Interviewer: How does a nanobody grip a site made largely of loops, where greasy side chains sit among polar backbone groups? The target is a cytochrome c domain-containing protein from an Acidobacteriota bacterium.

Target sequence: MKRVCYIFPVLMLAGGLAWSLRTRADEKPDGAALFRSKCSMCHGVDGKGFAAIKTPDFTDPKVQAAITDKEMTAIIKEGKKGTVMAPFADKLKDDEIEALVKFIRSLNSKKNEKEK

Starting nanobody: QVQLQESGGGLVQAGSSLRLACAATGSTSNIVYMGWYRQAPGKQRGMVAIIFIGGMTFYADSVKGRFTISRDNAKNTVYLQMNSLKPEDTATYYCHALAYRYTGGGVTSIDYWGQGTQVTVSS

Structure prediction before any mutation:
């Protein structure tokens, strides 16, 4: 036999376990989960709001068109004076707020979420 | 499904008080809020007061300081205490519940209404 026997089988098992655990840590914030936990009490779990307390229906294209992403981000960070909307700047990171804005945009019934 | 039963309406003099009650039965676990709406002849139905399951309350401006909504969680019953009644409070009062219905991948809101109870406030 001309082969040199270098066998290191133990390292493969340890490497596999550590690799699996690290993969989970790189996931983006879940905007839907954040909306449900932080926002849905006043905005509804469906994002339709409640007319009785004048929270917006995020599924309405007119509501979506009336606000820019920058304005929506500012409202989430600073709240909206004269309303029940509290500030979240010290509760949410920038990437979490970005995920929320994307989720809120996904509620727009004019978007291409329809069957087509 | 949710059934709503109102009671406590009637005819009263201006300045008097009434207490409305609404009992909810059926599938009540998904109720988000309950409350009272009213409709006078020739007008649209409008919110009077609501109470969320968590206890937050909201009132129409025309009734703030005169009406109080409360909830008895043990009985699934909401009450509207109406003080200092005015002729303009004359209307049919409807109990309302908003509940979630969960589907396989989503959620919808369902409105439930009582049959209405008449409140008439004379001169």
């Amino acid at each position: 036999m001309k082969r040199v026997c270098y066998i290191f089988p133990v390292l493969m098992l340890a490497g596999g376990l550590a690799w699996s655990l690290r993969t989970r840590a790189d996931e983006k914030p879940d905007g839907a989960a954040l909306f449900r936990s932080k926002c849905s009490m006043c905005h509804g779990v469906d994002g339709k709001g409640f007319a009785a307390i004048k929270t917006p229906d995020f599924t309405d294209p007119k509501v979506q068109a009336a606000i820019t992403d920058k304005e929506m981000t500012a409202i989430i960070k600073e709240g909206k004076k004269g309303t029940v909307m509290a500030p979240f700047a010290d509760k949410l990171k920038d990437d979490e707020i970005e995920a929320l804005v994307k989720f809120i945009r996904s509620l727009n019934s004019k978007k291409n979420e329809k069957e087509k | 499904q949710v059934q709503l039963q109102e009671s406590g309406g009637g005819l009263v003099q201006a300045g008097s008080s009434l207490r409305l009650a609404c009992a909810a039965t059926g599938s009540t676990s998904n109720i988000v809020y309950m409350g009272w709406y009213r409709q006078a002849p020739g007008k649209q139905r409008g919110m009077v007061a609501i109470i969320f399951i968590g206890g937050m309350t909201f009132y129409a401006d025309s009734v703030k300081g005169r009406f109080t909504i409360s909830r008895d969680n043990a009985k699934n019953t909401v009450y509207l205490q109406m003080n200092s009644l005015k002729p303009e409070d004359t209307a049919t009062y409807y109990c309302h519940a908003l509940a979630y219905r969960y589907t396989g991948g989503g959620v919808t809101s369902i409105d439930y209404w009582g049959q209405g109870t008449q409140v008439t406030v004379s001169s």

Designer: It has to cover the greasy patches without stranding the polar groups. All structures and binding outcomes here are computed, not measured. Numbering runs sequentially along each chain, without an antibody scheme, and the starting nanobody is our first reference.

Interviewer: Is Tyr100Asn/Ser109Asp, in CDR3, likely to gain or lose affinity?

Designer: Lose, by prediction, and no reliable pose emerges. Tyr100 lies against target Val45 and hydrogen-bonds to its backbone, which asparagine may be too short to reach. Asp109 might also repel target Asp46.

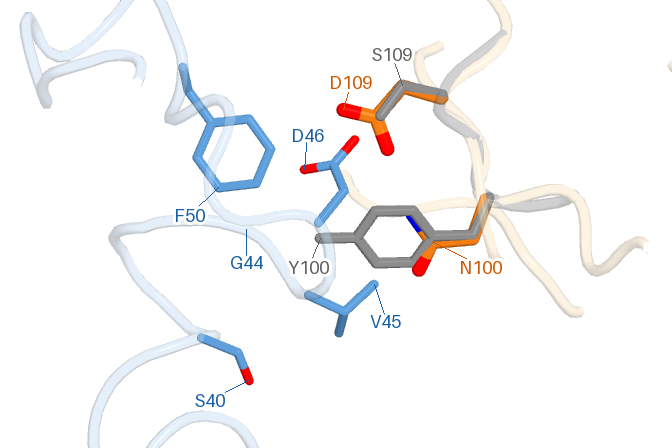
Tyr100Asn/Ser109Asp overlaid on the reference pose near target Val45 and Asp46, with old side chains gray, new ones orange and target residues blue. The close-ups each come from a single predicted structure, whose polar contacts are dashed; the discussion ignores those that don't recur across predictions.

Interviewer: Would Tyr33Ser/Phe52Leu/Met56Ser bind more weakly or more strongly?

Designer: More weakly, the prediction says, with no dependable pose. In the reference, Tyr33 in CDR1 and Phe52 and Met56 in CDR2 together cover target Phe50, Ile53 and Met41. Shrinking all three probably sacrifices hydrophobic burial.

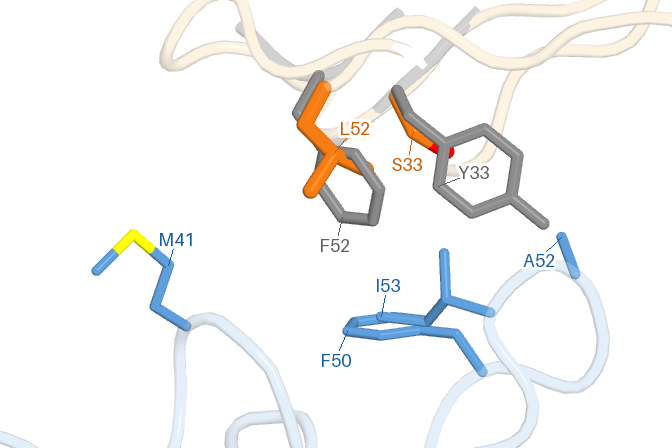
Phe52Leu and Tyr33Ser overlaid on the reference pose near target Phe50 and Ile53.

Interviewer: What do you anticipate from Ser29Phe/Ile53Pro/Phe58Tyr?

Designer: A predicted decline, again without a trustworthy pose. Of these binder residues, only Phe58 makes steady contact, with target Ile53 and Val84. Proline might distort CDR2, but no change is isolated.

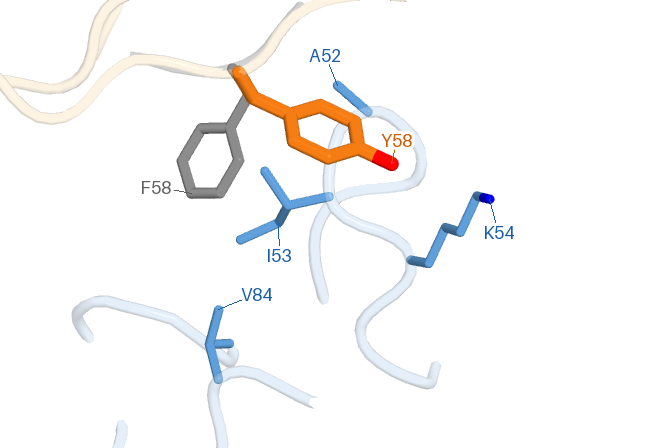
Phe58Tyr overlaid on the reference pose near target Ile53 and Val84.

Interviewer: Is the effect of Phe52Trp/Gly54Asn positive, negative or null?

Designer: Positive in the model, so this mutant becomes the reference. The pose shifts. Where Phe52 met target Phe50 and Ile53, Trp52 meets Met41, Cys42 and Val84 and hydrogen-bonds to the Met41 backbone, something an indole NH can do and phenylalanine's ring cannot. Asn54 adds contact with Met41, and the binder's framework Tyr37 bonds to the backbone of target Ala52.

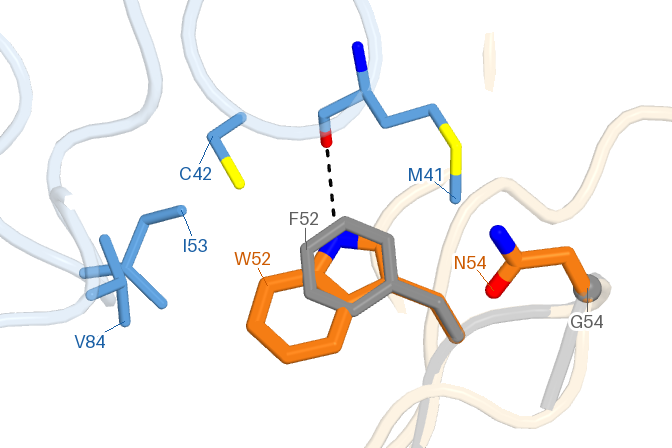
Phe52Trp/Gly54Asn near target Met41, Cys42 and Val84, with the old binder overlaid on the new pose.

Interviewer: Does Asn54Leu/Phe58Asp/Leu98Met gain or lose affinity?

Designer: It is predicted to lose heavily, and its pose is uncertain. The original residues touch target Met41, Thr83 and Val84, and Phe50, respectively. Replacing the ring beside Val84 with a carboxylate is a plausible cost, since charge is hard to bury.

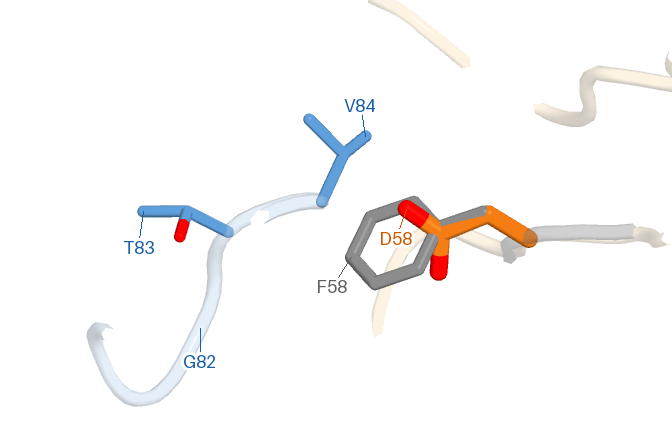
Phe58Asp overlaid on the reference pose near target Thr83 and Val84.

Interviewer: Is Phe58Tyr/Ser109Arg weaker or stronger?

Designer: Computed to be roughly equal, so the reference stays. Arg109 adds a salt bridge to target Asp46 and a bond to the Gly49 backbone. But the pose shifts, Tyr58 trades target Thr83 for Ile53, and binder Tyr37 loses its hydrogen bond. Gains and losses may cancel.

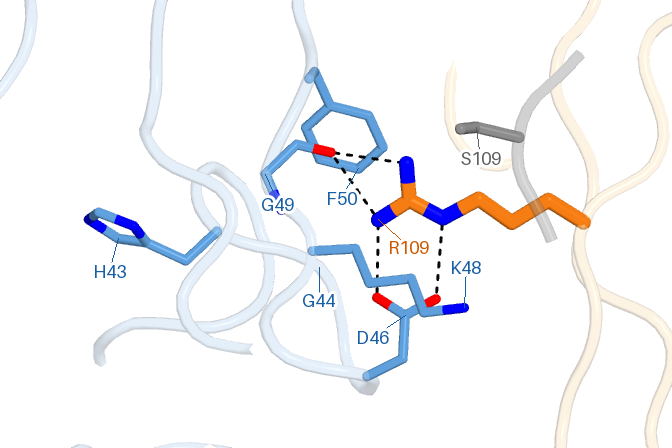
Ser109Arg near target Asp46, Gly49 and Phe50.

Interviewer: What would you expect from Tyr33Phe/Phe58Trp/Leu98Val?

Designer: A predicted improvement, and all three changes enter the reference. Trp58 keeps target Thr83 and Val84 and adds a hydrogen bond to the Thr83 backbone. Phe33 still covers target Phe50 and Ile53, and Val98 still meets Phe50. The new bond is an attractive explanation, though the changes come together.

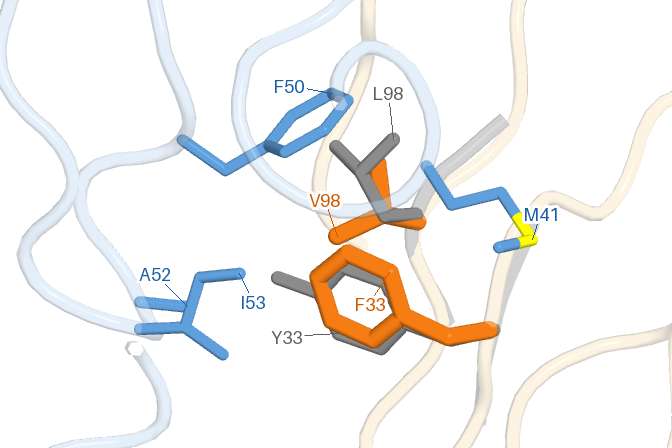
Tyr33Phe and Leu98Val near target Phe50 and Ile53.

Interviewer: Which way does Phe33Tyr/Trp58Tyr/Gly106Lys move affinity?

Designer: The computed effect is negative. Both tyrosines preserve their predecessors' contacts, including the bond to target Thr83, and position 106 has no steady contact either way. The contacts don't explain this loss.

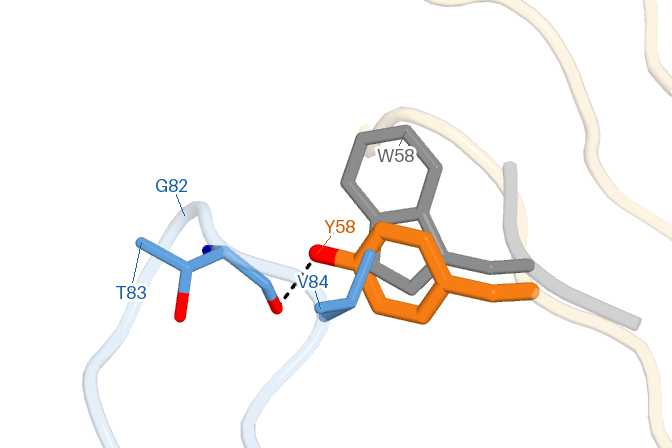
Trp58Tyr near target Thr83 and Val84.

Interviewer: Is Trp52Phe/Trp58Phe/Thr103Ser a likely gain or loss?

Designer: A large predicted loss. The phenylalanines still lie against the target, but the backbone bonds to its Met41 and Thr83 vanish. Position 103 has no steady contact before or after, which points toward the missing indoles.

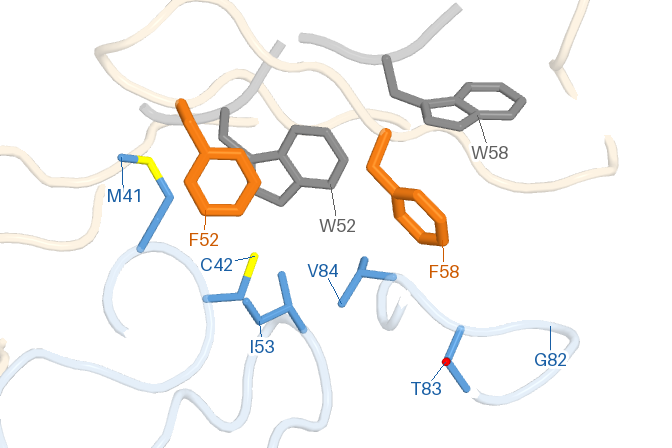
Trp52Phe and Trp58Phe near target Met41, Thr83 and Val84.

Interviewer: Would Val32Pro/Trp58Leu/Tyr100Ile bind more weakly or more strongly?

Designer: Much more weakly, by prediction, with no credible pose. Val32 only grazes the target, but Trp58 and Tyr100 bond to its backbone at Thr83 and Val45. Neither aliphatic replacement can do that.

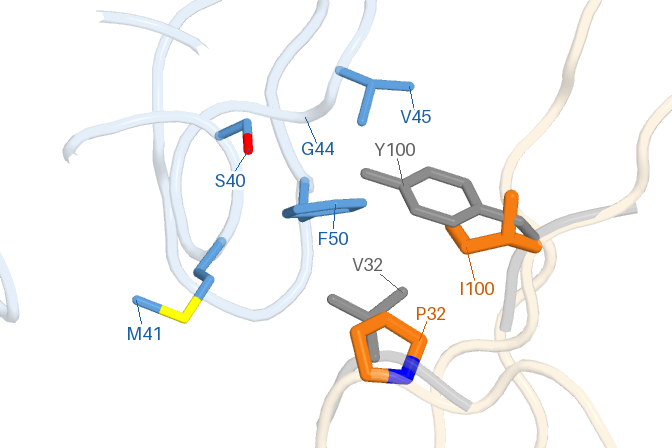
Tyr100Ile and Val32Pro overlaid on the reference pose near target Val45 and Phe50.

Interviewer: What do you anticipate for Val32Gln/Tyr100His/Ser109Arg?

Designer: A steep modelled decline. Arg109 again pairs with target Asp46, but His100 loses the Val45 bond and the Phe50 contact. Gln32 makes no steady contact, and Tyr37's bond to target Ala52 disappears. The salt bridge apparently cannot compensate.

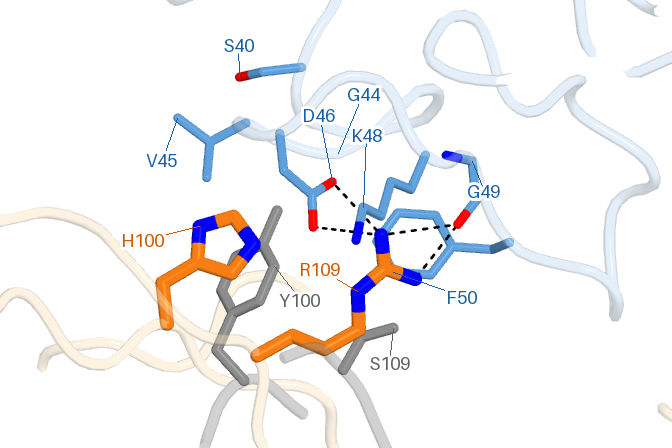
Ser109Arg and Tyr100His near target Val45, Asp46 and Phe50.

Interviewer: Is Phe33Leu/Asn54Gly/Asp111Glu positive, negative or null?

Designer: Strongly negative in the model. Leu33 loses target Ile53, Gly54 loses Met41, and Trp58 no longer rests against Thr83. Glu111 gains bonds to the backbone of target Ala51 and Ala52, so extra hydrogen bonds alone don't ensure progress.

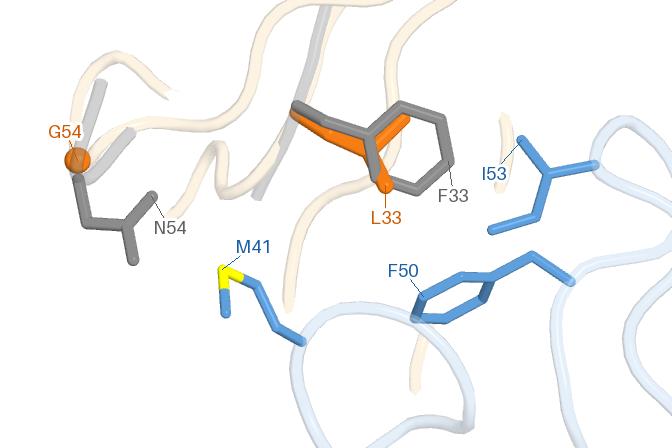
Phe33Leu and Asn54Gly near target Met41, Phe50 and Ile53.

Interviewer: Should Phe33Tyr/Trp52Phe/Trp58Phe gain or lose affinity?

Designer: It is expected to lose a great deal. Both tryptophan bonds go, as does Tyr37's, and Tyr33 trades target Ile53 for Ala52. Again, phenylalanine seems a poor substitute for these tryptophans.

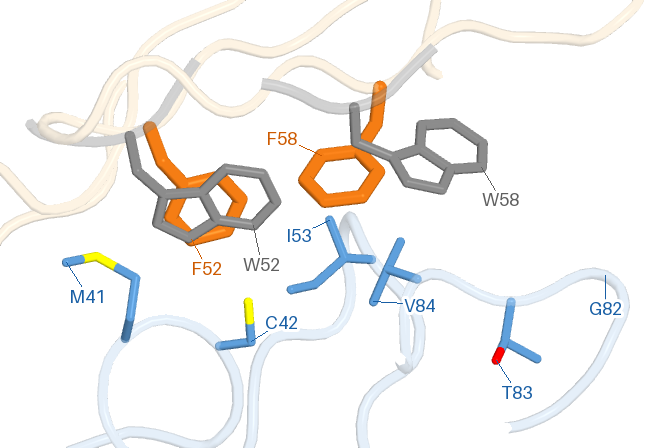
Trp52Phe and Trp58Phe beside target Met41, Ile53 and Val84.

Interviewer: Is Phe33Met/Tyr100Met/Ser109Glu weaker or stronger?

Designer: Weaker, by prediction. Met33 and Glu109 retain the old contacts, while Met100 keeps target Phe50 but loses Val45 and its backbone bond. That suggests hydrophobic bulk does only part of Tyr100's job.

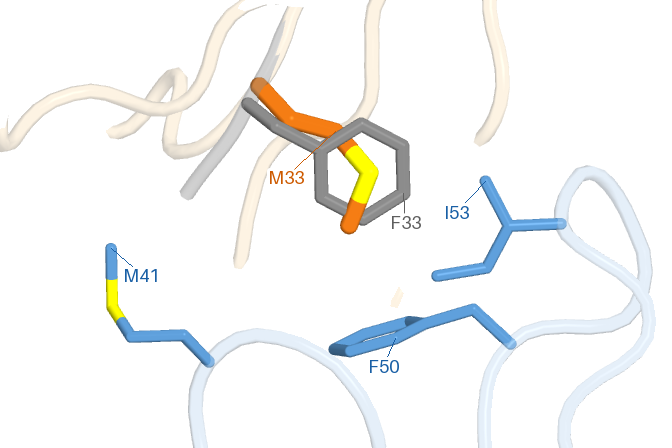
Phe33Met near target Phe50 and Ile53.

Interviewer: What would you expect of Phe33Leu/Ser109Gly?

Designer: Essentially no predicted difference, so the reference stands. Leu33 holds both target Phe50 and Ile53 here, Gly109 only brushes Phe50, and binder Trp113 picks up target Ala52. Position 33 apparently need not be aromatic.

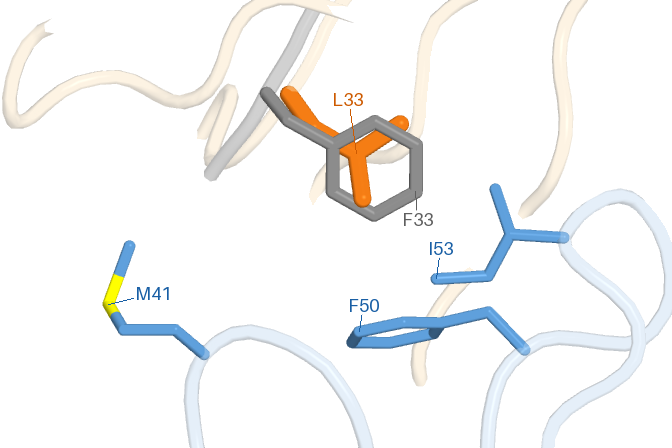
Phe33Leu near target Phe50 and Ile53.

Interviewer: Which way does Ile50Arg/Met56Ile/Val98Ile move affinity?

Designer: The computed effect is sharply negative, with no reliable pose. Binder Ile50 sits against target Ile53, an awkward place for a long, charged side chain. The isoleucines might also fit poorly, at 56 near target Met41 and at 98 against Phe50.

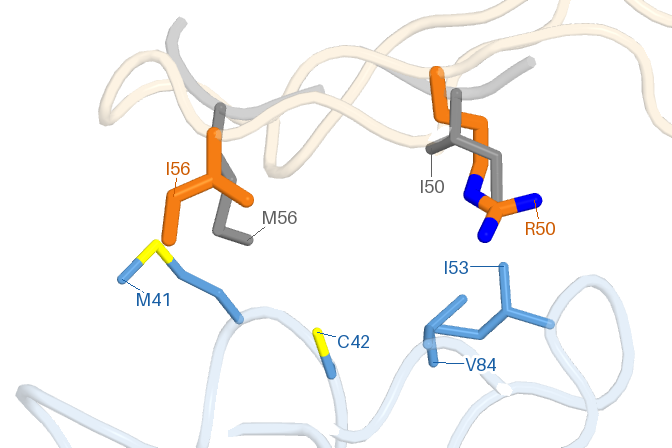
Ile50Arg and Met56Ile overlaid on the reference pose near target Met41 and Ile53.

Interviewer: Is Ile53Met/Gly105Ser/Ser109Ala likely to gain or lose?

Designer: It is predicted to gain, and becomes the reference. Binder positions 53 and 105 make no steady contact before or after, and Ala109 meets target Phe50 as serine did. A methyl may suit that ring better than a hydroxyl, but the contacts leave the gain unexplained.

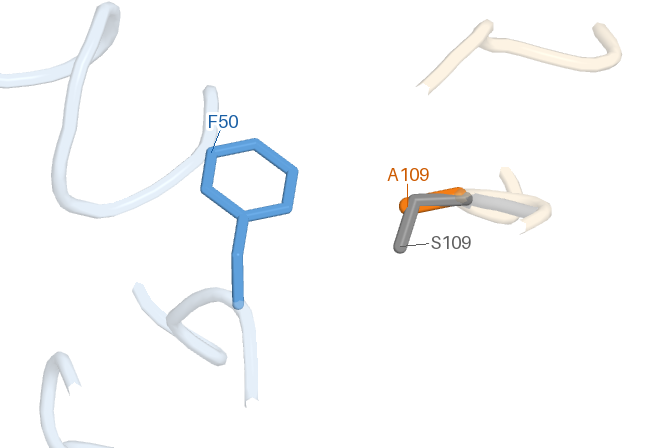
Ser109Ala beside target Phe50.

Interviewer: Would Trp52Phe/Trp58Met bind more weakly or more strongly?

Designer: Far more weakly, the model suggests. Both replacements find target Ile53, but the bonds to Met41 and Thr83 are gone. With nothing else changed, the loss belongs to this pair of substitutions.

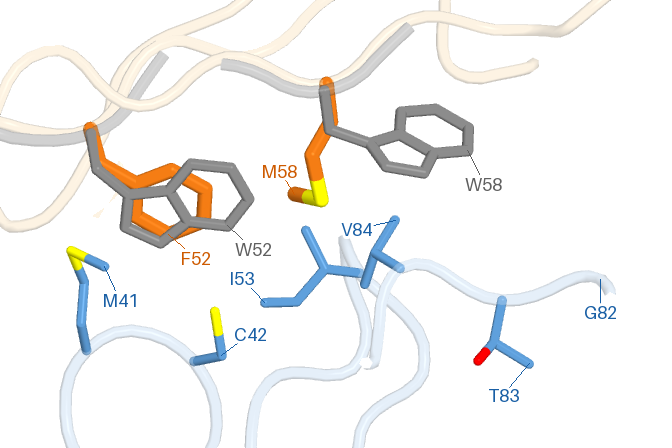
Trp52Phe/Trp58Met near target Met41, Ile53 and Thr83.

Interviewer: What do you anticipate from Trp58Leu/Val98Pro/Ala109Ser?

Designer: A large predicted decline. Leu58 keeps target Val84 but loses Thr83 and its bond, and Ser109 now just skims Phe50. Pro98 still touches Phe50, though it may strain the base of CDR3.

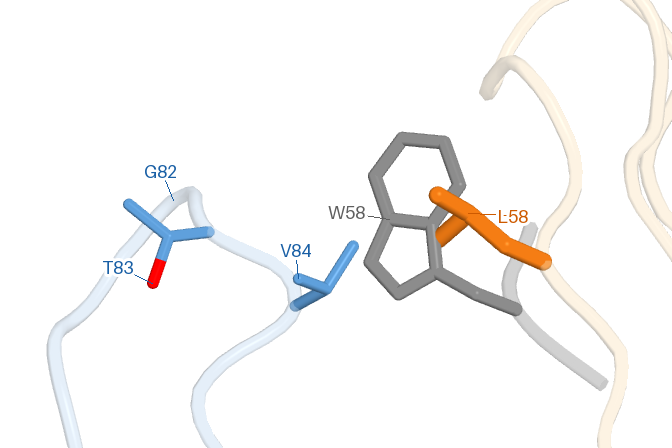
Trp58Leu near target Thr83 and Val84.

Interviewer: Which design comes out best overall?

Designer: The one carrying Tyr33Phe/Phe52Trp/Ile53Met/Gly54Asn/Phe58Trp/Leu98Val/Gly105Ser/Ser109Ala. It is predicted to bind far better than the start, with a confidently modelled interface.

Final nanobody: QVQLQESGGGLVQAGSSLRLACAATGSTSNIVFMGWYRQAPGKQRGMVAIIWMNGMTWYADSVKGRFTISRDNAKNTVYLQMNSLKPEDTATYYCHAVAYRYTGSGVTAIDYWGQGTQVTVSS

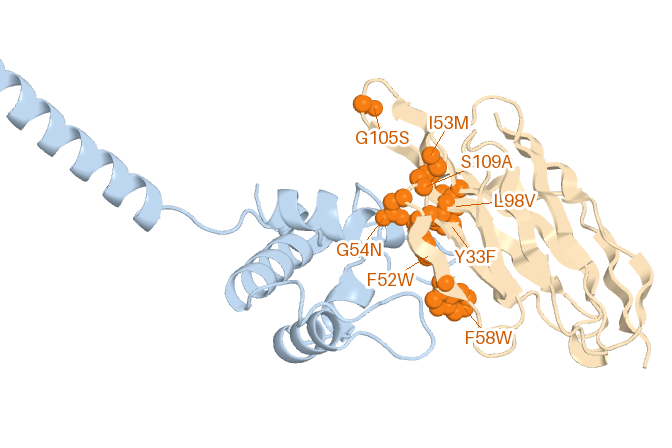
The final complex, with the target pale blue, the binder pale orange and side chains that differ from the start as orange spheres.

Interviewer: So what does this target want from a binder?

Designer: The predictions favor aromatic side chains that both cover its surface and hydrogen-bond to its backbone: Trp52 at target Met41, Trp58 at Thr83, Tyr100 at Val45 and framework Tyr37 at Ala52. Around target Phe50 and Ile53 they favor nonpolar binder residues, namely phenylalanine or leucine at 33, isoleucine at 50, valine at 98 and a small side chain at 109.

They disfavor giving up either tryptophan or Tyr100, placing charge at binder positions 50 or 58, and trading existing backbone bonds for a salt bridge to target Asp46. Because the changes come in groups, these preferences are firmest where several mutants agree.